Substitutions in a nanobody against a DUF3303 domain-containing protein

Target, a DUF3303 domain-containing protein from Alphaproteobacteria: MRMMMRFSIPVERGNEAFEDGTLGQVIQTVITETKAEAAYFMLEGGERTGYIFFDLEDVALLPKWNEIMFAALDAAIDVVPALTFDDLKRGLSS

Starting nanobody, numbered sequentially along the chain: QVQLVESGGGLVQVGGSLRLSCVVSGSVSRFAIMGWYRQAPGKRREMVADIIGDGPPKYAGSVKGRFTISRDNAKKTSYLQMNNVKPEDTGVYYCRLVNRRTYWGQGTQVTVSS

A model of the two together, with the target as the first chain:
């Protein structure tokens, strides 16, 4: 199932993690392990924010990735299904 | 609060082996990052090895195939097994923990002599 994971990092923790290399290390690990099809990074509410799109084969994998990001980056995380336009058309066709 | 205590440093001959240990006092998530960094005189602290949670270890290219990192979550301990050491491995080795914050140990000296 295609998912979108959005995470945001508090400014202070993000600064520390940037300086010591943790920020890049954790983000790269999550992108690699999710086999992300796309990843985008931006600022929201003044905080470092990322959006990762991936195919979730096993829902039990989510806690692992989420806990890594909680523990390393103190991140706030949202995970929701993501629809392509084709998915949306199929869902609206009855 | 959280303290990291390294042990096992010392003098080792070129081609020899040494095992470093790092014990964490306090609460540690099994998803935390545990790792080892080193600093030679006049150089920046560099990554040697890391484990993120229960994932596969990662190594600096200069130590891959010679060093092995492991962790024992029950003992809150990480280990760095150093095999076939080279003069370039001389430096202060720091334990690193990322668990809500980044914590560093005091460092343990490793000196490789011929």
């Amino acid at each position: 199932m295609r998912m979108m994971m959005r995470f945001s990092i508090p400014v202070e923790r993000g600064n520390e993690a940037f300086e010591d290399g943790t920020l890049g290390q954790v983000i790269q690990t999550v992108i690699t392990e999710t086999k992300a099809e796309a990843a985008y990074f931006m600022l929201e509410g003044g905080e470092r924010t990322g959006y990762i799109f991936f195919d979730l084969e096993d829902v039990a994998l989510l806690p692992k990735w989420n806990e890594i990001m909680f523990a390393a980056l103190d991140a706030a995380i949202d995970v929701v299904p993501a629809l392509t336009f084709d998915d949306l058309k199929r869902g609206l066709s009855s | 609060q959280v303290q990291l205590v390294e042990s096992g440093g010392g003098l080792v001959q070129v081609g020899g082996s040494l095992r470093l240990s790092c014990v964490v006092s306090g609460s540690v998530s099994r998803f935390a990052i545990m790792g080892w960094y080193r600093q030679a005189p006049g150089k920046r602290r560099e990554m040697v090895a890391d484990i993120i949670g229960d994932g596969p270890p990662k190594y600096a290219g200069s130590v891959k195939g010679r060093f092995t990192i492991s962790r024992d979550n029950a003992k809150k301990t990480s280990y760095l097994q150093m095999n076939n050491v080279k003069p370039e491995d001389t430096g202060v080795y720091y334990c690193r923990l990322v668990n809500r914050r980044t914590y560093w140990g005091q460092g343990t000296q490793v000196t490789v002599s011929s």

The structures and outcomes below are a model's predictions, plausible but unverified by experiment.

Round 1. The starting nanobody, the first template, takes phenylalanine in place of Val98, a CDR3 residue resting against target Thr22 and Ala72. The substitution appears detrimental to predicted binding. The model finds no reliable placement for this variant, so its contacts are unknown; the ring may be too large for the site.

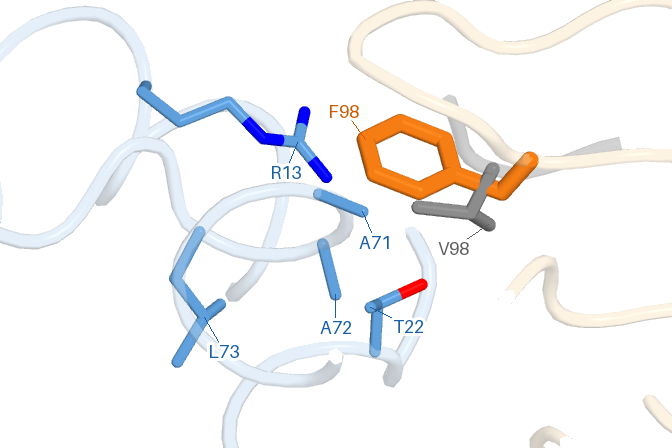
Phenylalanine (orange) in place of binder Val98 (gray), with target Arg13, Thr22, Ala71, Ala72 and Leu73 in blue. In every panel, a dashed line is a polar contact in that particular model; the text counts only contacts that most of the models share.

Round 2. Leucine goes in place of Asp54 in CDR2, which lies against target Lys64 and forms a salt bridge with it. Comment on this substitution: seems not to matter for predicted binding. Leu54 finds no lasting contact, and binder Phe31 loses its packing with target Lys64 and Ile68. The salt bridge is probably worth little, as is common near solvent. The template keeps Asp54.

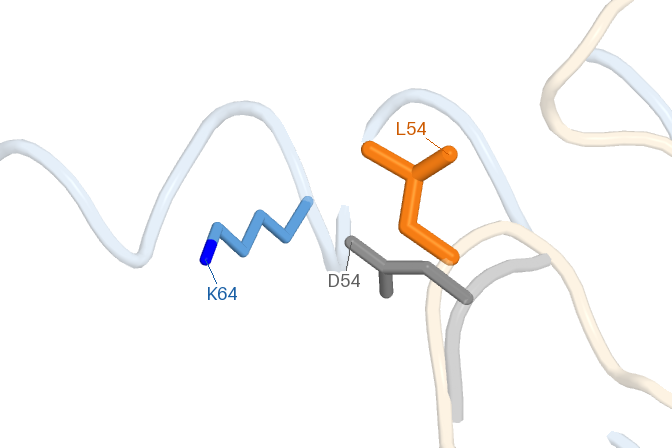
Leucine in place of binder Asp54, with target Lys64.

Round 3. Tyrosine goes in place of Thr102 in CDR3, which sits against target Asp20 and hydrogen-bonds to it. Relative to the template, this weakens the modelled association with the target. No dependable complex emerges, perhaps because tyrosine holds its hydroxyl too far out to copy threonine's bond.

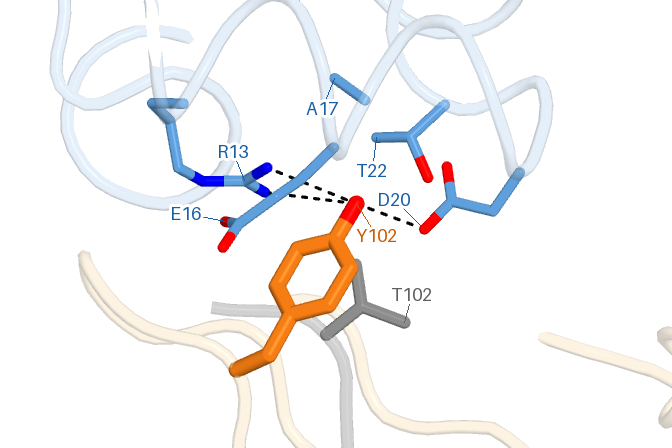
Tyrosine in place of binder Thr102, with target Arg13, Glu16, Ala17, Asp20 and Thr22.

Round 4. The binder is modified with lysine in place of Ile33, a CDR1 residue that grazes target Thr22, Gln25, Val26 and Ala72. Its predicted affinity falls. The binding arrangement becomes uncertain, and a charge with no partner among these neutral residues is a plausible cause.

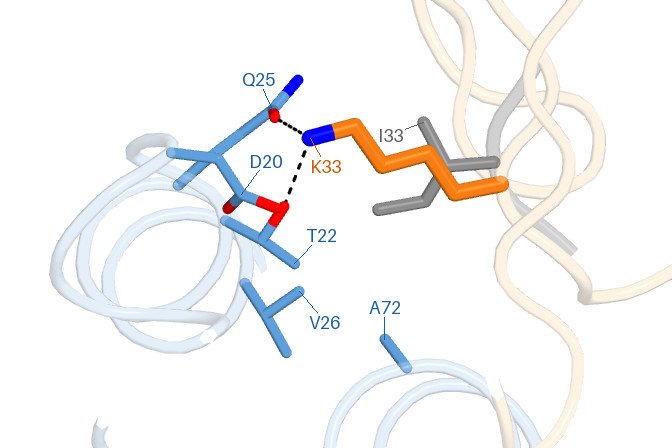
Lysine in place of binder Ile33, with target Asp20, Thr22, Gln25, Val26 and Ala72.

Round 5. Leucine goes in place of Phe31 in CDR1, and tyrosine in place of Lys58 in CDR2. Phe31 lies across target Lys64, Glu67 and Ile68, while Lys58 hydrogen-bonds to target Thr29. The pair appears harmful to computed binding. The variant cannot be placed with confidence, and either substitution could be responsible.

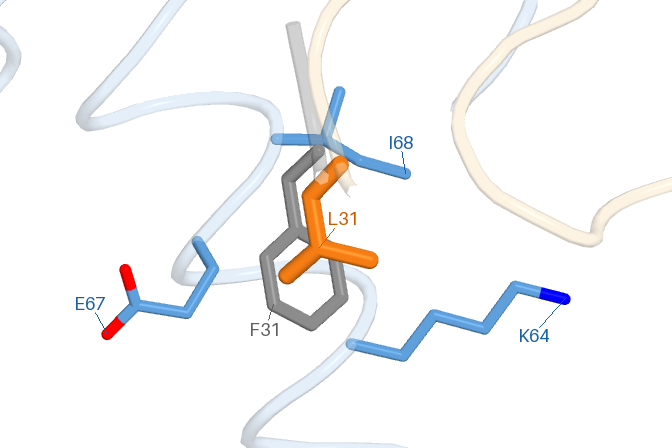
Leucine in place of binder Phe31, with target Lys64, Glu67 and Ile68.

Round 6. Leucines go in place of Ile33, which skims target Thr22, Gln25, Val26 and Ala72, and of Asp50 in CDR2, which hydrogen-bonds to target Gln25. Comment on the pair: seems to make little difference to predicted binding. Leu33 only brushes target Gln25, while Leu50 rests against it. Binder Tyr37 gains a hydrogen bond to that glutamine, and binder Arg96 one to the backbone of target Asp20. These gains may offset the lost bond. The template is unchanged.

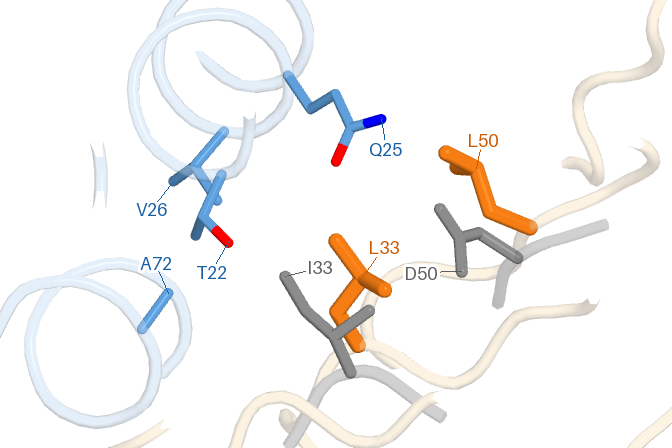
Leucines in place of binder Ile33 and Asp50, with target Thr22, Gln25, Val26 and Ala72.

Round 7. Isoleucine goes in place of Val98, the CDR3 contact for target Thr22 and Ala72. Compared with the template, the predicted association weakens. The model settles on no trustworthy arrangement. Since phenylalanine also does worse here, the site may lack room for even one more carbon.

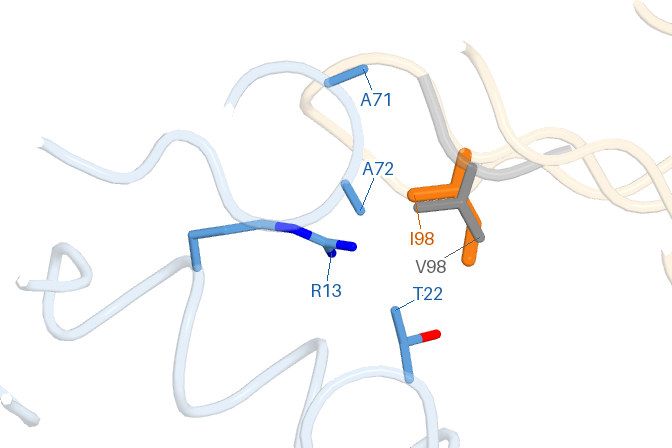
Isoleucine in place of binder Val98, with target Arg13, Thr22, Ala71 and Ala72.

Round 8. The binder receives leucine in place of Gly55, a CDR2 residue with no consistent target contact. Its predicted affinity rises. Leu55 settles against target Glu33 and Ile68, likely covering nonpolar surface that glycine leaves exposed. This variant becomes the template.

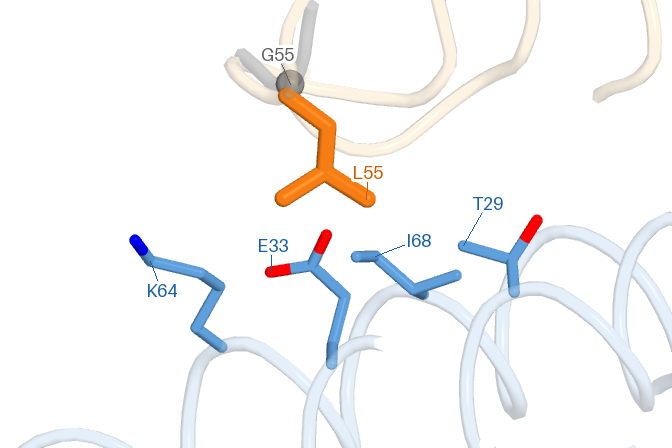
Leucine in place of binder Gly55, with target Thr29, Glu33, Lys64 and Ile68.

Round 9. Serine goes in place of Asp54, still salt-bridged to target Lys64. The substitution appears inconsequential for modelled binding and is not kept. Ser54 only grazes the lysine, binder Phe31 loses its packing there, and binder Val98 gains packing with target Thr22. Again the salt bridge looks dispensable.

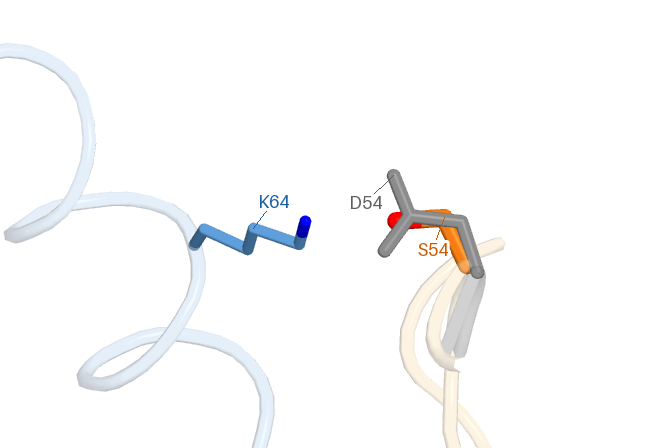
Serine in place of binder Asp54, with target Lys64.

Round 10. Tyrosines go in place of Phe31, which covers target Lys64, Glu67 and Ile68, and of Asn99 in CDR3, which just reaches target Ala71. Comment on the pair: seems to help predicted binding. Tyr31 keeps the same partners, while Tyr99 lies against the alanine. That added packing is a possible reason, though neither substitution is tested alone. Both enter the template.

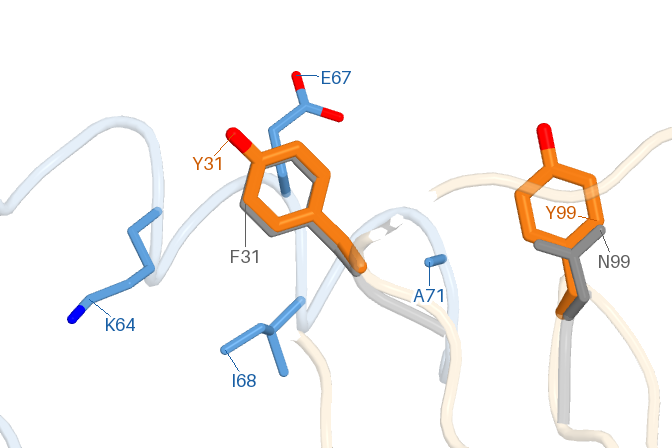
Tyrosines in place of binder Phe31 and Asn99, with target Lys64, Glu67, Ile68 and Ala71.

Round 11. Valine goes in place of Asp54, which now makes only glancing contact with target Lys64. Relative to the template, this strengthens the computed association. Val54 sits against the lysine, probably along its hydrocarbon stem. A compact nonpolar side chain may suit this spot better than serine or the longer leucine, though those results come from earlier templates. Val54 is carried forward.

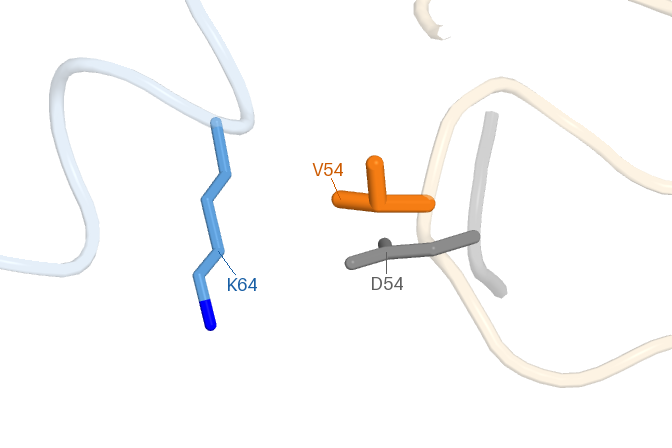
Valine in place of binder Asp54, with target Lys64.

Round 12. The binder is modified with phenylalanine in place of Tyr31, which contacts target Glu67 and Ile68, and glycine in place of Leu55, which contacts target Glu33 and Ile68. Its predicted affinity falls sharply. Phe31 retains only target Glu67, and Gly55 scarcely reaches target Glu33. Uncovering target Ile68 is a likely cost. Round 8 supports a role for the leucine, while the tyrosine's share remains unknown.

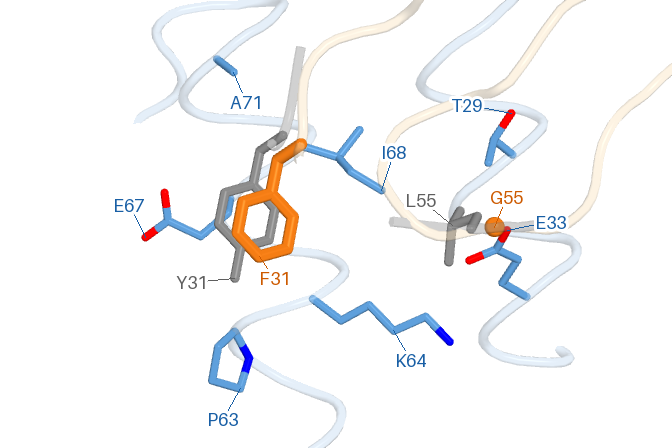
Phenylalanine and glycine in place of binder Tyr31 and Leu55, with target residues including Glu33, Lys64, Glu67 and Ile68.

Round 13. Leucine goes in place of Gly53 in CDR2, which lightly touches target Ile68. The substitution appears strongly detrimental to predicted binding. Leu53 finds no stable partner, and neighbouring binder Ile52 loses its packing with target Gln25. The loop may depend on glycine's small size or backbone freedom.

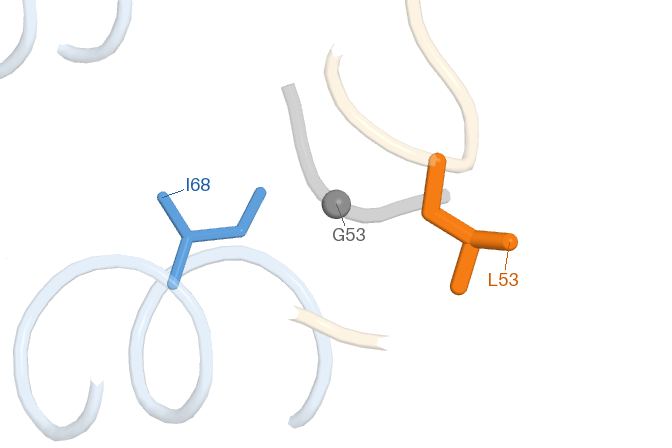
Leucine in place of binder Gly53, with target Ile68.

Round 14. In CDR3, serine goes in place of Tyr99 and glycine in place of Arg100. The tyrosine rests on target Ala71, and the arginine's backbone hydrogen-bonds to target Arg13 and to the backbone of target Ala71. Comment on the pair: seems to hurt modelled binding. Gly100 preserves those bonds, but Ser99 hardly reaches the alanine. Lost packing, a floppier loop or the missing positive charge could each contribute.

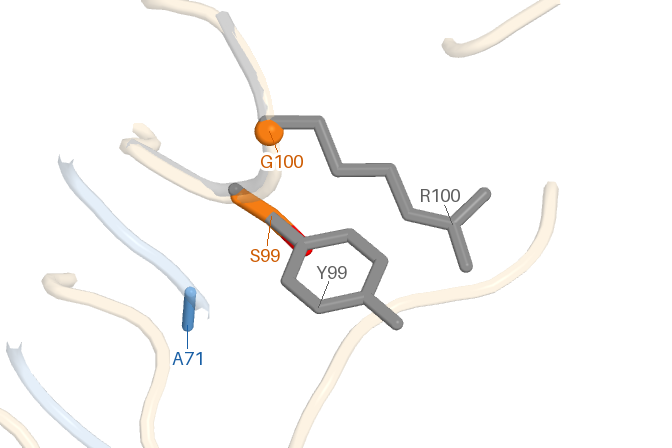
Serine and glycine in place of binder Tyr99 and Arg100, with target Ala71.

Round 15. Isoleucine goes in place of Ser29 in CDR1, which grazes target Ala71, and tryptophan in place of Gly53, which grazes target Ile68. Relative to the template, the pair greatly weakens the predicted association. Ile29 has no persistent contact. Trp53 meets target Lys64, binder Arg100 gains a salt bridge to target Asp74, and binder Thr102 gains a hydrogen bond to target Arg13. However, binder Tyr31 and Leu55 lose their packing with target Ile68, as does binder Ile52 with target Gln25. Read with round 13, this suggests that bulk at position 53 disturbs the surrounding fit.

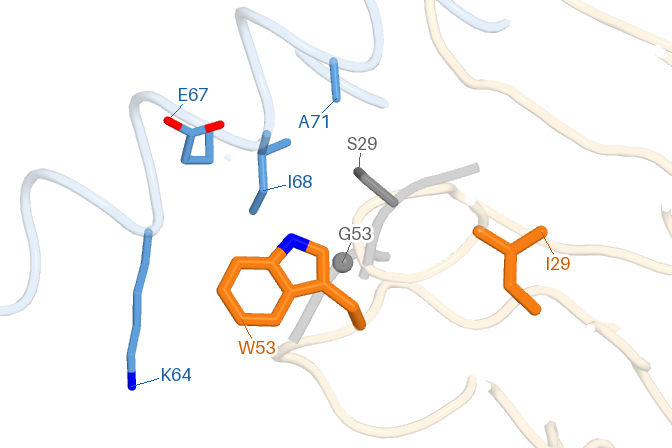
Isoleucine and tryptophan in place of binder Ser29 and Gly53, with target Lys64, Glu67, Ile68 and Ala71.

Round 16. The binder takes phenylalanine in place of Leu55, which lies against target Glu33 and Ile68. Its computed affinity falls. Phe55 keeps those partners and adds target Thr29, Lys64 and Trp65, so the contacts do not explain the result. The rigid ring may fit less comfortably than leucine.

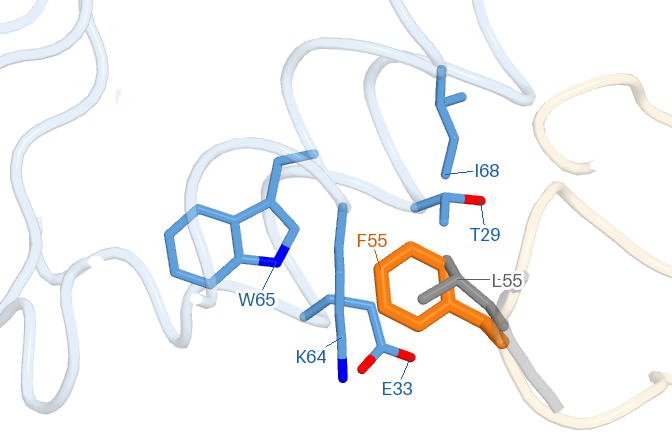
Phenylalanine in place of binder Leu55, with target Thr29, Glu33, Lys64, Trp65 and Ile68.

Round 17. Tyrosine goes in place of Ile52 in CDR2, and histidine in place of Thr102. The isoleucine nestles against target Gln25, Thr29 and Ile68; the threonine rests on target Asp20 and hydrogen-bonds to it and to target Thr22. The pair appears detrimental to predicted binding. Tyr52 adds target Val26, while His102 keeps the packing but loses the hydrogen bonds. Binder Tyr31 loses its packing with target Ile68, and binder Asp50 its bond to target Gln25. Binder Lys58 gains a bond to target Thr29, but binder Arg101 nears the like-charged target Arg13. The lost contacts and repulsion probably outweigh the gains.

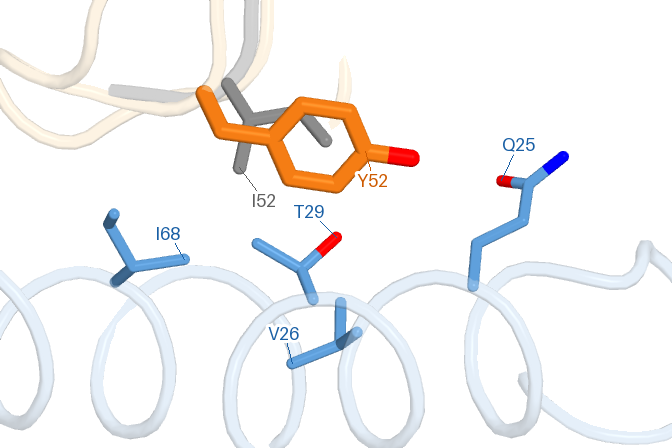
Tyrosine in place of binder Ile52, with target Gln25, Val26, Thr29 and Ile68.

Round 18. Phenylalanine goes in place of Tyr99, which covers target Ala71, and tyrosine in place of Thr102, which bonds to target Asp20 and Thr22. Comment on the pair: seems to hurt computed binding. Phe99 still covers the alanine, and Tyr102 lies against the aspartate without either hydrogen bond. Round 3 makes position 102 the likelier cause.

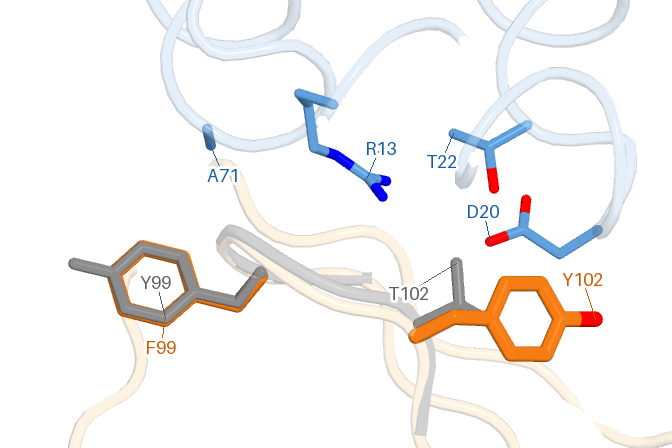
Phenylalanine and tyrosine in place of binder Tyr99 and Thr102, with target Arg13, Asp20, Thr22 and Ala71.

Round 19. Threonine goes in place of Ile52, which contacts target Gln25, Thr29 and Ile68, and methionine in place of Tyr99, which contacts target Ala71. Relative to the template, the modelled association weakens greatly. No reliable complex is available to inspect. Reduced packing at either position is a possible reason.

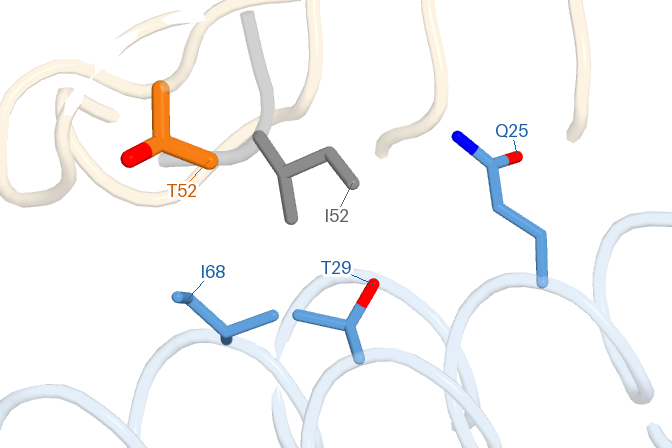
Threonine in place of binder Ile52, with target Gln25, Thr29 and Ile68.

The best design is the template from round 11, which differs from the start by Tyr31, Val54, Leu55 and Tyr99. It is predicted to bind far better than the starting nanobody, and its interface is modelled with moderate confidence.

Final nanobody: QVQLVESGGGLVQVGGSLRLSCVVSGSVSRYAIMGWYRQAPGKRREMVADIIGVLPPKYAGSVKGRFTISRDNAKKTSYLQMNNVKPEDTGVYYCRLVYRRTYWGQGTQVTVSS

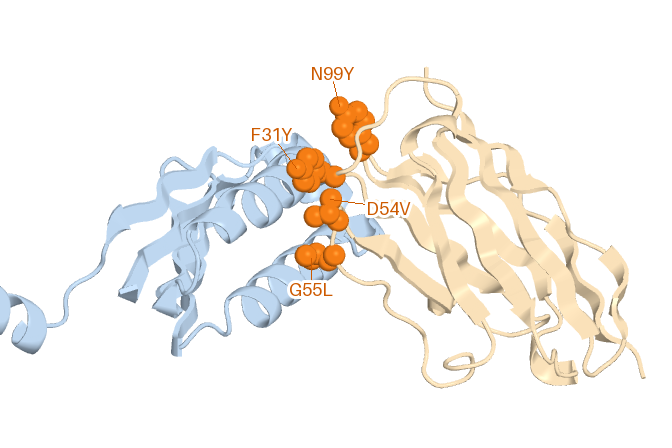
The final complex, with the target pale blue, the binder pale orange and the side chains that differ from the start as orange spheres.

The predictions favor a binder that covers the helical surface around target Ile68 with a ring at position 31 and branched aliphatic side chains in CDR2. Binder Tyr31, Ile52 and Leu55 all meet that isoleucine, while Val54 rests against target Lys64. Leu55 and Val54 have the clearest support, because each improves predicted binding as a single substitution. A salt bridge from position 54 seems to add little.

In CDR3, the predictions favor valine at 98 against target Thr22 and Ala72, and threonine at 102 for hydrogen bonds to target Asp20 and Thr22. A ring at 99 over target Ala71 also looks useful, though the evidence comes only from paired substitutions. Polar contacts complete the modelled interface: binder Arg96 bonds to target Thr22 and Gln25, the backbone of binder Arg100 to target Arg13 and Ala71, and binder Arg101 pairs with target Glu16. Binder Asp50 also bonds to target Gln25, but leucine is tolerated there alongside binder Leu33.

The predictions disfavor enlarging binder Gly53 or Val98, putting lysine at 33, and placing an aromatic ring at 55 or 102. Changes to Ile52 also fare poorly, though they are tried only in pairs. On this target, a side chain sized to its site is expected to do better than a larger one that merely touches more residues.